The binder, an antibody Fv, covered a patch of short helices and adjoining loops on a Streptomyces acyl carrier protein, where acidic side chains lay among aliphatic and aromatic ones.

Target sequence: MSVPATDRPTSTERTEHSVESLSSWLADRIALYLQRSPSEIVSTVPLAEYGLDSVAALSLCGDIEEDFDLVLEPTVAWDYPTVDALAGHLVEELRDVQSEAR

Starting binder: VH: EVQLLESGGGLVQPGGSLRLSCAASGFTSSRYRMNWVRQAPGKGLEWVSSINKNGENTYYADSLKGRFTISRDNSKNTLYLQMNSLRAEDTAVYYCARLDISELDIWGQGTLVTVSS VL: QSVLTQPPSASGTPGQRVTISCTGTSSNSESLAIISWYQQLPGTAPKLLIYGNDKRPSGVPNRFSGSKSGTSASLAISGLRSEDFADYYCGTLDLSRKVFVFGGGTRLEIK

Folding the sequences together gives this model.
């Protein structure tokens, strides 16, 4: 019985995640859902003020899970309602996943 | 063997206060969002409050008007509900419940709170 | 904003199939909501019966099934048995209002 090793790049190509990089990624995705420029997304403004609804919030969670190989609970939208807050949480989740993946 | 056990219910007069506890066993409660749900006699289920894993974010049903405070002590695997300014309409069985992703998958047996003169 | 409407009662005879509806009042944004179902036997705490719209936790018989289409969800119970006499609640997270919402409950009688 064999299990595939990993579909991730080698450690020398590993992308480090920061609040800044994740904030940029989030702003880009949110701008796509809202059909706006990423420059219109202010990272400290609650996402609900942009009209981001439950459908878009679930879609965003799905994109995060796919791109970062995470399992997210939908209630992250309650706790982390701004780009900066969510980015900070994702940095912590990515560290925790690496600790538990073993 | 995963269990939630509520305690602290009882008879209290209107305007009084009561603190409920929920002891978790068989799992690490700090890995889950925790909730209180109540049920008045003969009535349906009413969600009361939620608290996130580290206890920093709390949420309440609008009907409570700031009278209740949810908290947790993760070192004791215990959830709390502080209820102040109690009214007759707060009479209910109070359940604690664990949220797993989007569903309340583990429930306690409930503790009865009766608010009456 | 979210209200989950259930019929207050339902009934069936042993061996029959019954469905219990749960209807949201929200816009199309609720079409992606995740519905769970809870069974409450007389005098007991509620128990998770269905999660993720249509999935059964371990220990729940396959005669219980869930489905969802748009703002409407259904719990189906086939092969009704006397022990299915209970109250049944649907529930969902309301992500925008930051609350959890239950339906009003359906009392299932077995004739």
């Amino acid at each position: 019985m064999s299990v595939p090793a990993t579909d991730r790049p080698t450690s020398t190509e590993r992308t480090e995640h920061s609040v800044e990089s994740l904030s940029s990624w989030l702003a880009d995705r949110i701008a796509l859902y809202l059909q706006r420029s990423p420059s219109e997304i202010v990272s400290t403004v609650p996402l609900a003020e942009y009209g981001l609804d439950s459908v878009a919030a679930l879609s965003l969670c799905g994109d995060i899970e796919e791109d970062f190989d995470l399992v997210l609970e939908p209630t992250v939208a309650w706790d982390y309602p701004t780009v900066d807050a969510l980015a900070g949480h994702l940095v912590e989740e990515l560290r925790d996943v690496q600790s538990e993946a073993r | 063997e995963v269990q939630l056990l509520e305690s602290g219910g009882g008879l209290v007069q209107p305007g009084g206060s009561l603190r409920l506890s929920c002891a978790a066993s068989g799992f690490t409660s700090s890995r889950y969002r925790m909730n209180w749900v109540r049920q008045a006699p003969g009535k349906g289920l009413e969600w009361v409050s939620s608290i996130n894993k580290n206890g920093e974010n709390t949420y309440y049903a609008d009907s409570l008007k700031g009278r209740f405070t949810i908290s947790r002590d993760n070192s004791k695997n215990t959830l709390y509900l502080q209820m102040n300014s109690l009214r007759a309409e707060d009479t209910a069985v109070y359940y604690c419940a664990r949220l797993d992703i989007s569903e309340l998958d583990i429930w306690g047996q409930g503790t009865l709170v009766t608010v009456s003169s | 904003q979210s209200v989950l409407t259930q019929p207050p009662s339902a009934s069936g005879t042993p061996g029959q199939r019954v469905t219990i509806s749960c209807t949201g009042t929200s816009s199309n944004s609720e079409s992606l909501a995740i519905i769970s179902w809870y069974q409450q036997l007389p005098g007991t705490a509620p128990k998770l019966l269905i999660y993720g719209n249509d999935k059964r936790p371990s220990g729940v018989p396959n005669r219980f099934s869930g489905s969802k289409s748009g703002t409407s969800a259904s719990l189906a119970i086939s092969g009704l048995r006397s022990e299915d006499f209970a109250d049944y609640y649907c529930g969902t997270l309301d992500l925008s209002r930051k609350v959890f919402v239950f339906g009003g409950g359906t009392r299932l009688e077995i004739k």

All structures and outcomes were computed, with binding judged from predicted interfaces rather than measured. Numbering ran sequentially along each chain. Each mutant was built on, and compared with, the best design so far, termed the incumbent.

The first change, heavy-chain K53H, replaced a CDR-H2 lysine that formed a salt bridge with target E73. Predicted target engagement was greatly reduced, and no reliable pose emerged. Histidine, shorter and mostly neutral, was probably a poor partner for the carboxylate.

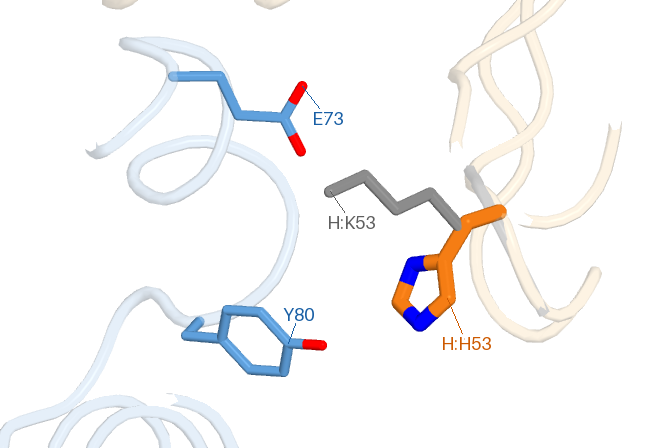
Heavy-chain K53H is overlaid near target E73 and Y80, with the old side chain gray, the new one orange and target residues blue. These views use one predicted model apiece and draw its polar contacts as dashes; the discussion ignores those that don't recur across predictions.

Heavy-chain Y59R replaced a CDR-H2 tyrosine that packed against target W78 and hydrogen-bonded to D79 and to the backbone of both. Per the model, it probably lowered affinity sharply, leaving the pose uncertain. Despite a charge suited to D79, arginine presumably could not reproduce a rigid ring with a precisely placed hydroxyl.

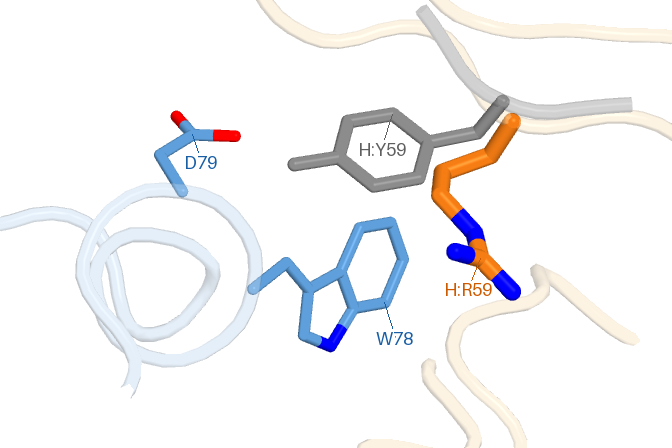
Heavy-chain Y59R is shown with target W78 and D79.

Light-chain S96A removed a CDR-L3 hydroxyl at a position that grazed target S54. In this mutant, predicted recognition improved, and it became the incumbent. The alanine only brushed target A48, so direct contacts did not explain the gain.

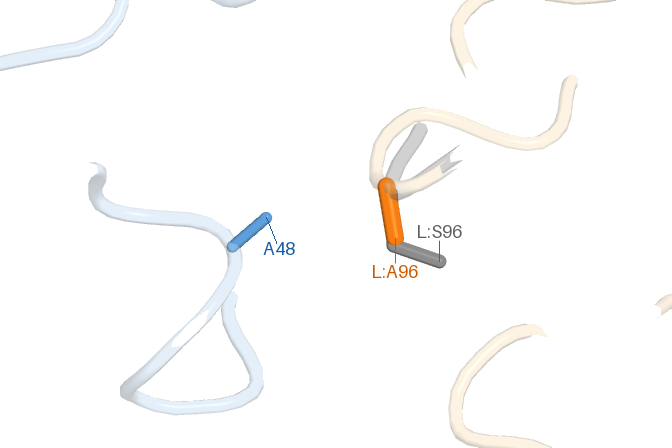
Light-chain S96A is overlaid near target A48.

Heavy-chain D100I, in CDR-H3, removed an aspartate lying near the like-charged target E73, while light-chain L93I altered a CDR-L3 leucine resting on target T75 and W78. When both were introduced, predicted affinity fell steeply and no dependable pose remained. Any relief of repulsion may have been outweighed by the poor fit of a β-branched side chain at either site.

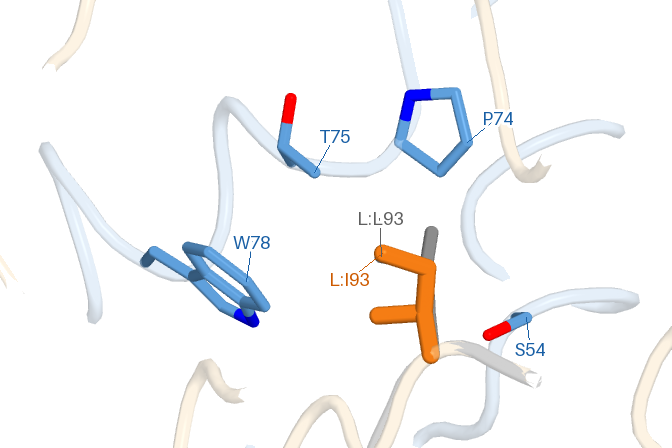
Light-chain L93I is overlaid near target S54, P74, T75 and W78.

Heavy-chain N57T, at a CDR-H2 residue lying against target D79, was paired with light-chain K98F, at a CDR-L3 residue lying against target W78. After these changes, the binder was expected to bind more loosely. The phenylalanine packed on target A48 and W78, but the threonine scarcely reached W78 or D79, and heavy-chain R33 lost its hold on target T75. These losses may have outweighed gains elsewhere, including light-chain L95 contacts with target S54 and L58.

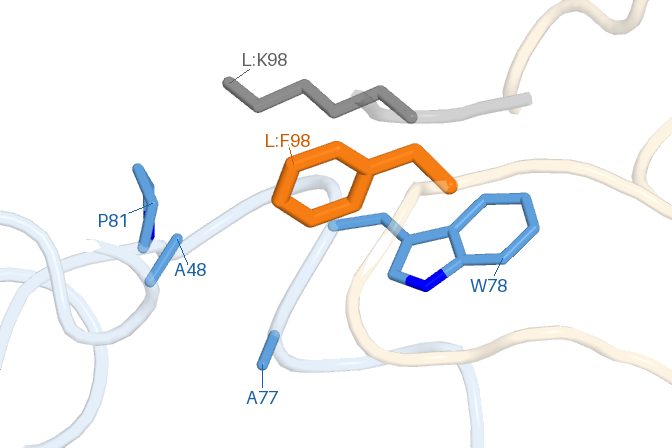
Light-chain K98F is shown with target A48, A77, W78 and P81.

Heavy-chain Y59F removed the hydroxyl that bonded to target W78 and D79, and light-chain L95Y enlarged a CDR-L3 residue packed on target S54, P74 and W78. The predicted effect was reduced engagement. The new tyrosine additionally reached target L52, D53 and A57 and bonded to the P74 backbone. The phenylalanine, however, kept only its packing on W78, and heavy-chain R33 loosened from target T75. Broader packing apparently did not compensate for the lost hydrogen bonds, although neither change was tested alone.

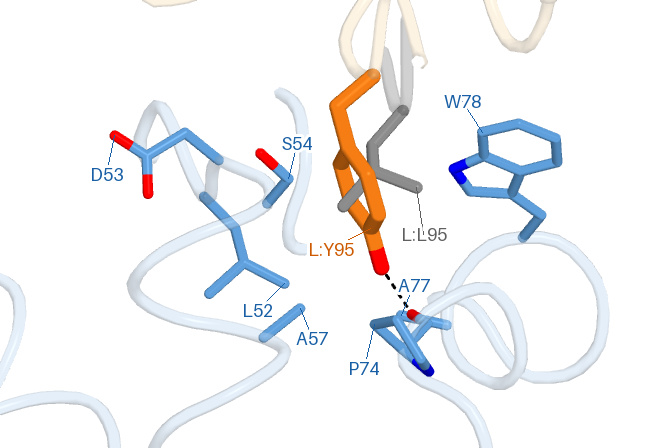
Light-chain L95Y is shown with target L52, D53, S54, A57, P74, A77 and W78.

Light-chain K98L, made alone, replaced the lysine lying against target W78. According to the model, it probably lowered affinity. Leucine still packed on W78, but despite some gains elsewhere, hydrogen bonds were lost from heavy-chain R33 to the target T75 backbone and from heavy-chain N52 to target D79. Together with the phenylalanine mutant, this suggested that lysine offered more than a nonpolar stem, perhaps a charge suited to the acidic target.

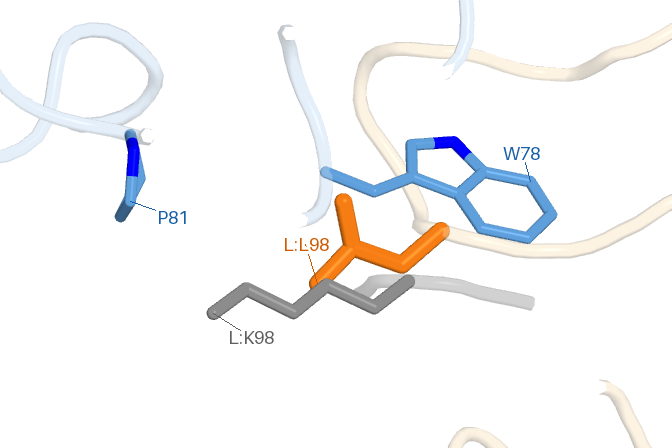
Light-chain K98L is shown with target W78 and P81.

Heavy-chain I101N altered a CDR-H3 residue that packed on target E73 and P74 and bonded to E73 through its backbone; light-chain V99S altered a CDR-L3 residue at the fringe of target W78. Predicted recognition was about equal to that of the incumbent, which was retained. The asparagine kept the backbone bond but lost the packing, which therefore seemed dispensable, and the serine remained peripheral.

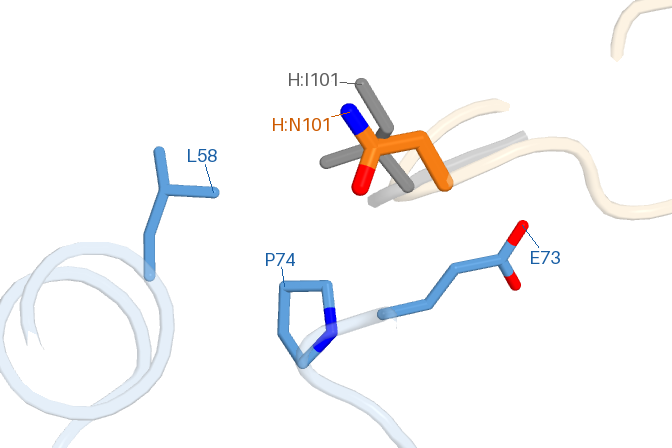
Heavy-chain I101N is shown with target L58, E73 and P74.

Light-chain V99S, again at the margin of target W78, was next combined with heavy-chain N57F, replacing the asparagine against target D79. With these in place, predicted affinity rose, and both were carried forward. The phenylalanine packed on target D79 and Y80, and the backbone of light-chain D94 gained a hydrogen bond to target W78, although heavy-chain N52 lost contact with D79. Since the serine still made little contact, the ring's reach to Y80 was a plausible, though not isolated, cause.

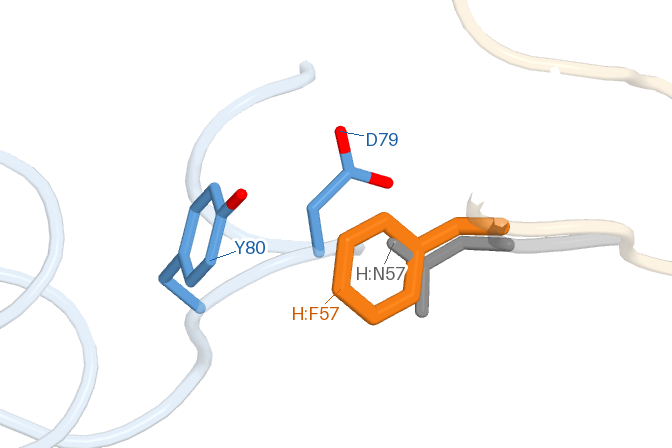
Heavy-chain N57F is shown with target D79 and Y80.

Heavy-chain F57V shortened the side chain covering target D79 and Y80, and light-chain F100I altered a CDR-L3 residue that only skimmed target W78. The resulting binder was predicted to bind less tightly. The isoleucine stayed marginal, while the valine lost Y80 and hardly met D79. Like threonine earlier, valine was probably too short, though the light-chain change may have contributed.

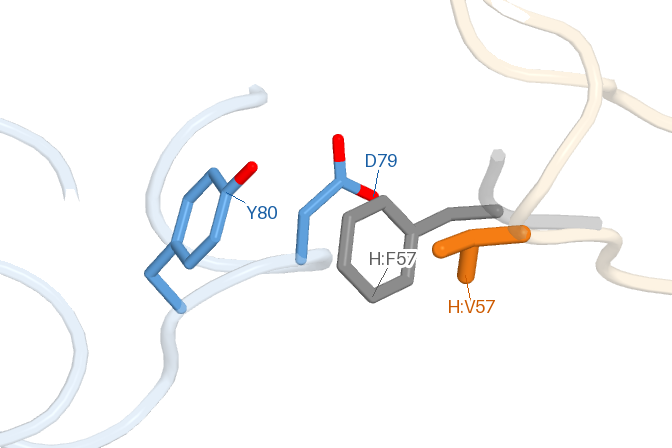
Heavy-chain F57V is shown with target D79 and Y80.

Light-chain D94S removed a charge from the CDR-L3 residue whose backbone bonded to target W78. Predicted engagement was comparable to that of the incumbent, which stayed in place. The bond persisted, as befitted a main-chain interaction, while neighboring light-chain L95 traded packing on target W78 for L52.

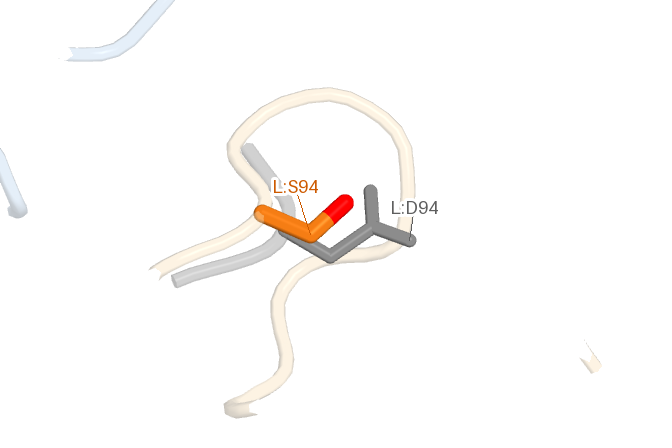
Light-chain D94S is shown with no target residue close enough to be drawn.

Heavy-chain Y32H altered a CDR-H1 residue without steady target contact, and light-chain I34S replaced a CDR-L1 isoleucine packed on target S54 and V55. By the model's estimate, the pair probably lowered affinity. Neither new residue held a steady contact, and the pose shifted: light-chain L93 and L95 moved onto target P74 in place of heavy-chain I101, and the light-chain D94 bond to target W78 disappeared. Loss of the isoleucine's nonpolar support was the likelier cause, although an indirect effect of the histidine remained possible.

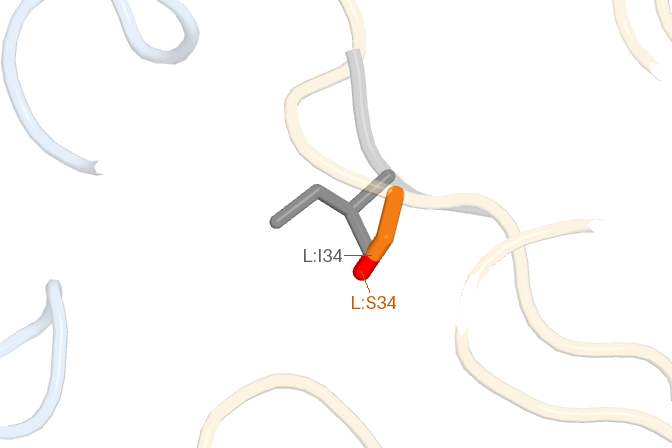
Light-chain I34S is overlaid with no target residue close enough to be drawn.

Light-chain D94E lengthened the residue whose backbone bonded to target W78, while light-chain K98D reversed the charge of a lysine that by then both packed on W78 and bonded to its backbone. In this mutant, predicted recognition was far poorer, and no trustworthy pose was obtained. Aspartate could offer neither the lysine's reach nor its donor group and added negative charge near an acidic surface, making it the more probable cause.

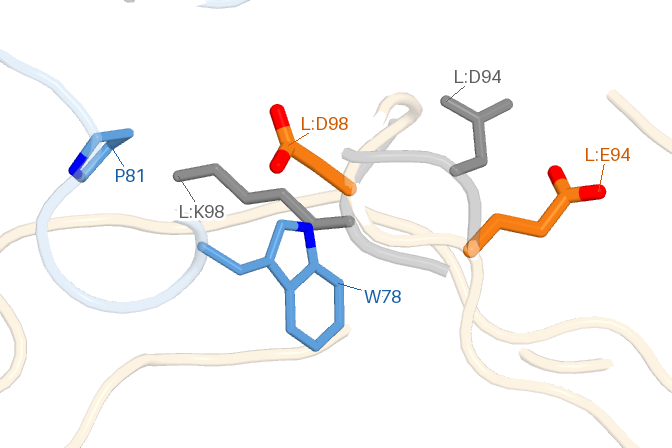
Light-chain K98D and D94E are shown with target W78 and P81.

Light-chain A33G removed a CDR-L1 methyl group at the edge of target D53, S54 and V55, and light-chain D94S again replaced the aspartate whose backbone bonded to target W78. When they were combined, predicted affinity rose, giving a new incumbent. The glycine remained marginal and the serine kept the backbone bond, but light-chain S31 now hydrogen-bonded to target D53 and heavy-chain S50 packed on target W78. Light-chain L95 again traded W78 for L52. Because D94S alone had been neutral, the gain pointed to the glycine, alone or with the serine, perhaps through a more accommodating CDR-L1.

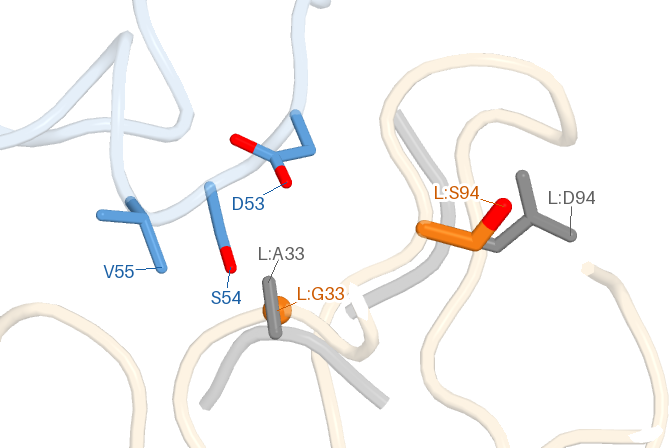
Light-chain A33G and D94S are shown with target D53, S54 and V55.

Heavy-chain I101L altered the residue packed on target P74, and light-chain S31G removed the hydrogen bond to target D53. After these changes, the binder was expected to bind much as before, and neither was kept. The leucine packed on target E73 and bonded to it through its backbone, the glycine grazed target G51 and D53, and light-chain E30 settled against D53. The serine's bond was thus either minor or offset by the new contacts.

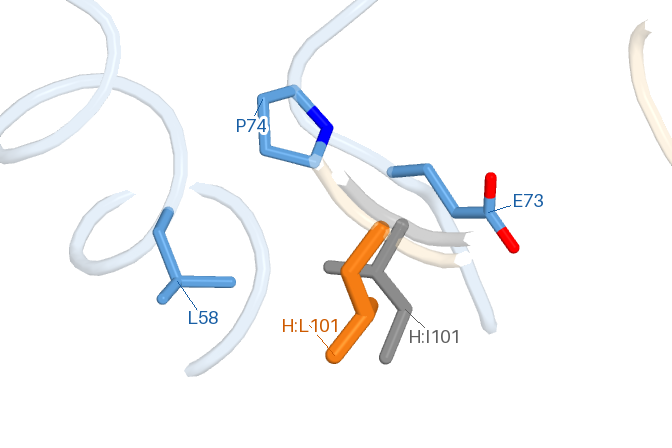
Heavy-chain I101L is shown with target L58, E73 and P74.

The best design overall carried heavy-chain N57F and light-chain A33G, D94S, S96A and V99S. It had a confidently modelled interface and was predicted to bind far better than the starting binder.

Final binder: VH: EVQLLESGGGLVQPGGSLRLSCAASGFTSSRYRMNWVRQAPGKGLEWVSSINKNGEFTYYADSLKGRFTISRDNSKNTLYLQMNSLRAEDTAVYYCARLDISELDIWGQGTLVTVSS VL: QSVLTQPPSASGTPGQRVTISCTGTSSNSESLGIISWYQQLPGTAPKLLIYGNDKRPSGVPNRFSGSKSGTSASLAISGLRSEDFADYYCGTLSLARKSFVFGGGTRLEIK

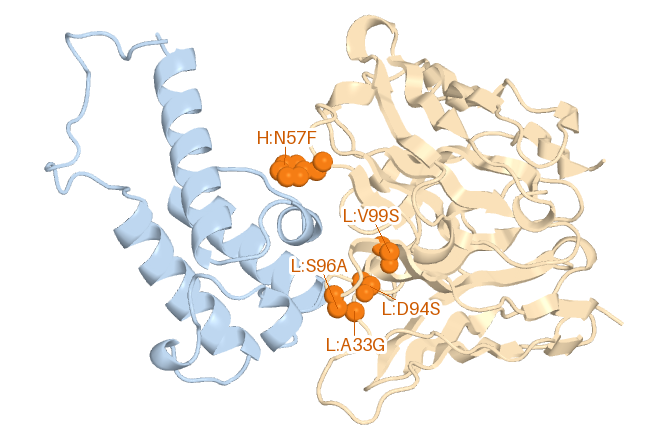
The final complex is shown with the target pale blue, the binder pale orange and side chains differing from the start as orange spheres.

Overall, the predictions favored a binder built around target W78 and D79. On the heavy chain, this meant R33 pairing with D79 and bonding to T75, a tyrosine at 59 supplying both ring and hydroxyl, and an aromatic residue at 57 reaching Y80. Lysine was preferred to histidine at heavy-chain 53, although its salt bridge to target E73 was not a constant feature. On the light chain, the favored arrangement placed L93 and K98 against target W78, L95 against L52 through S54, and the nonpolar I34 against S54, V55 and L58, with small residues at 33, 94 and 96. Heavy-chain 101 appeared tolerant.

The predictions disfavored replacing heavy-chain Y59, short branched residues at heavy-chain 57, hydrophobic or acidic residues at light-chain 98, and a small polar residue at light-chain 34, though several of these inferences rested on paired changes. Added packing did not appear to help when the polar contacts around target T75, W78 and D79 were weakened.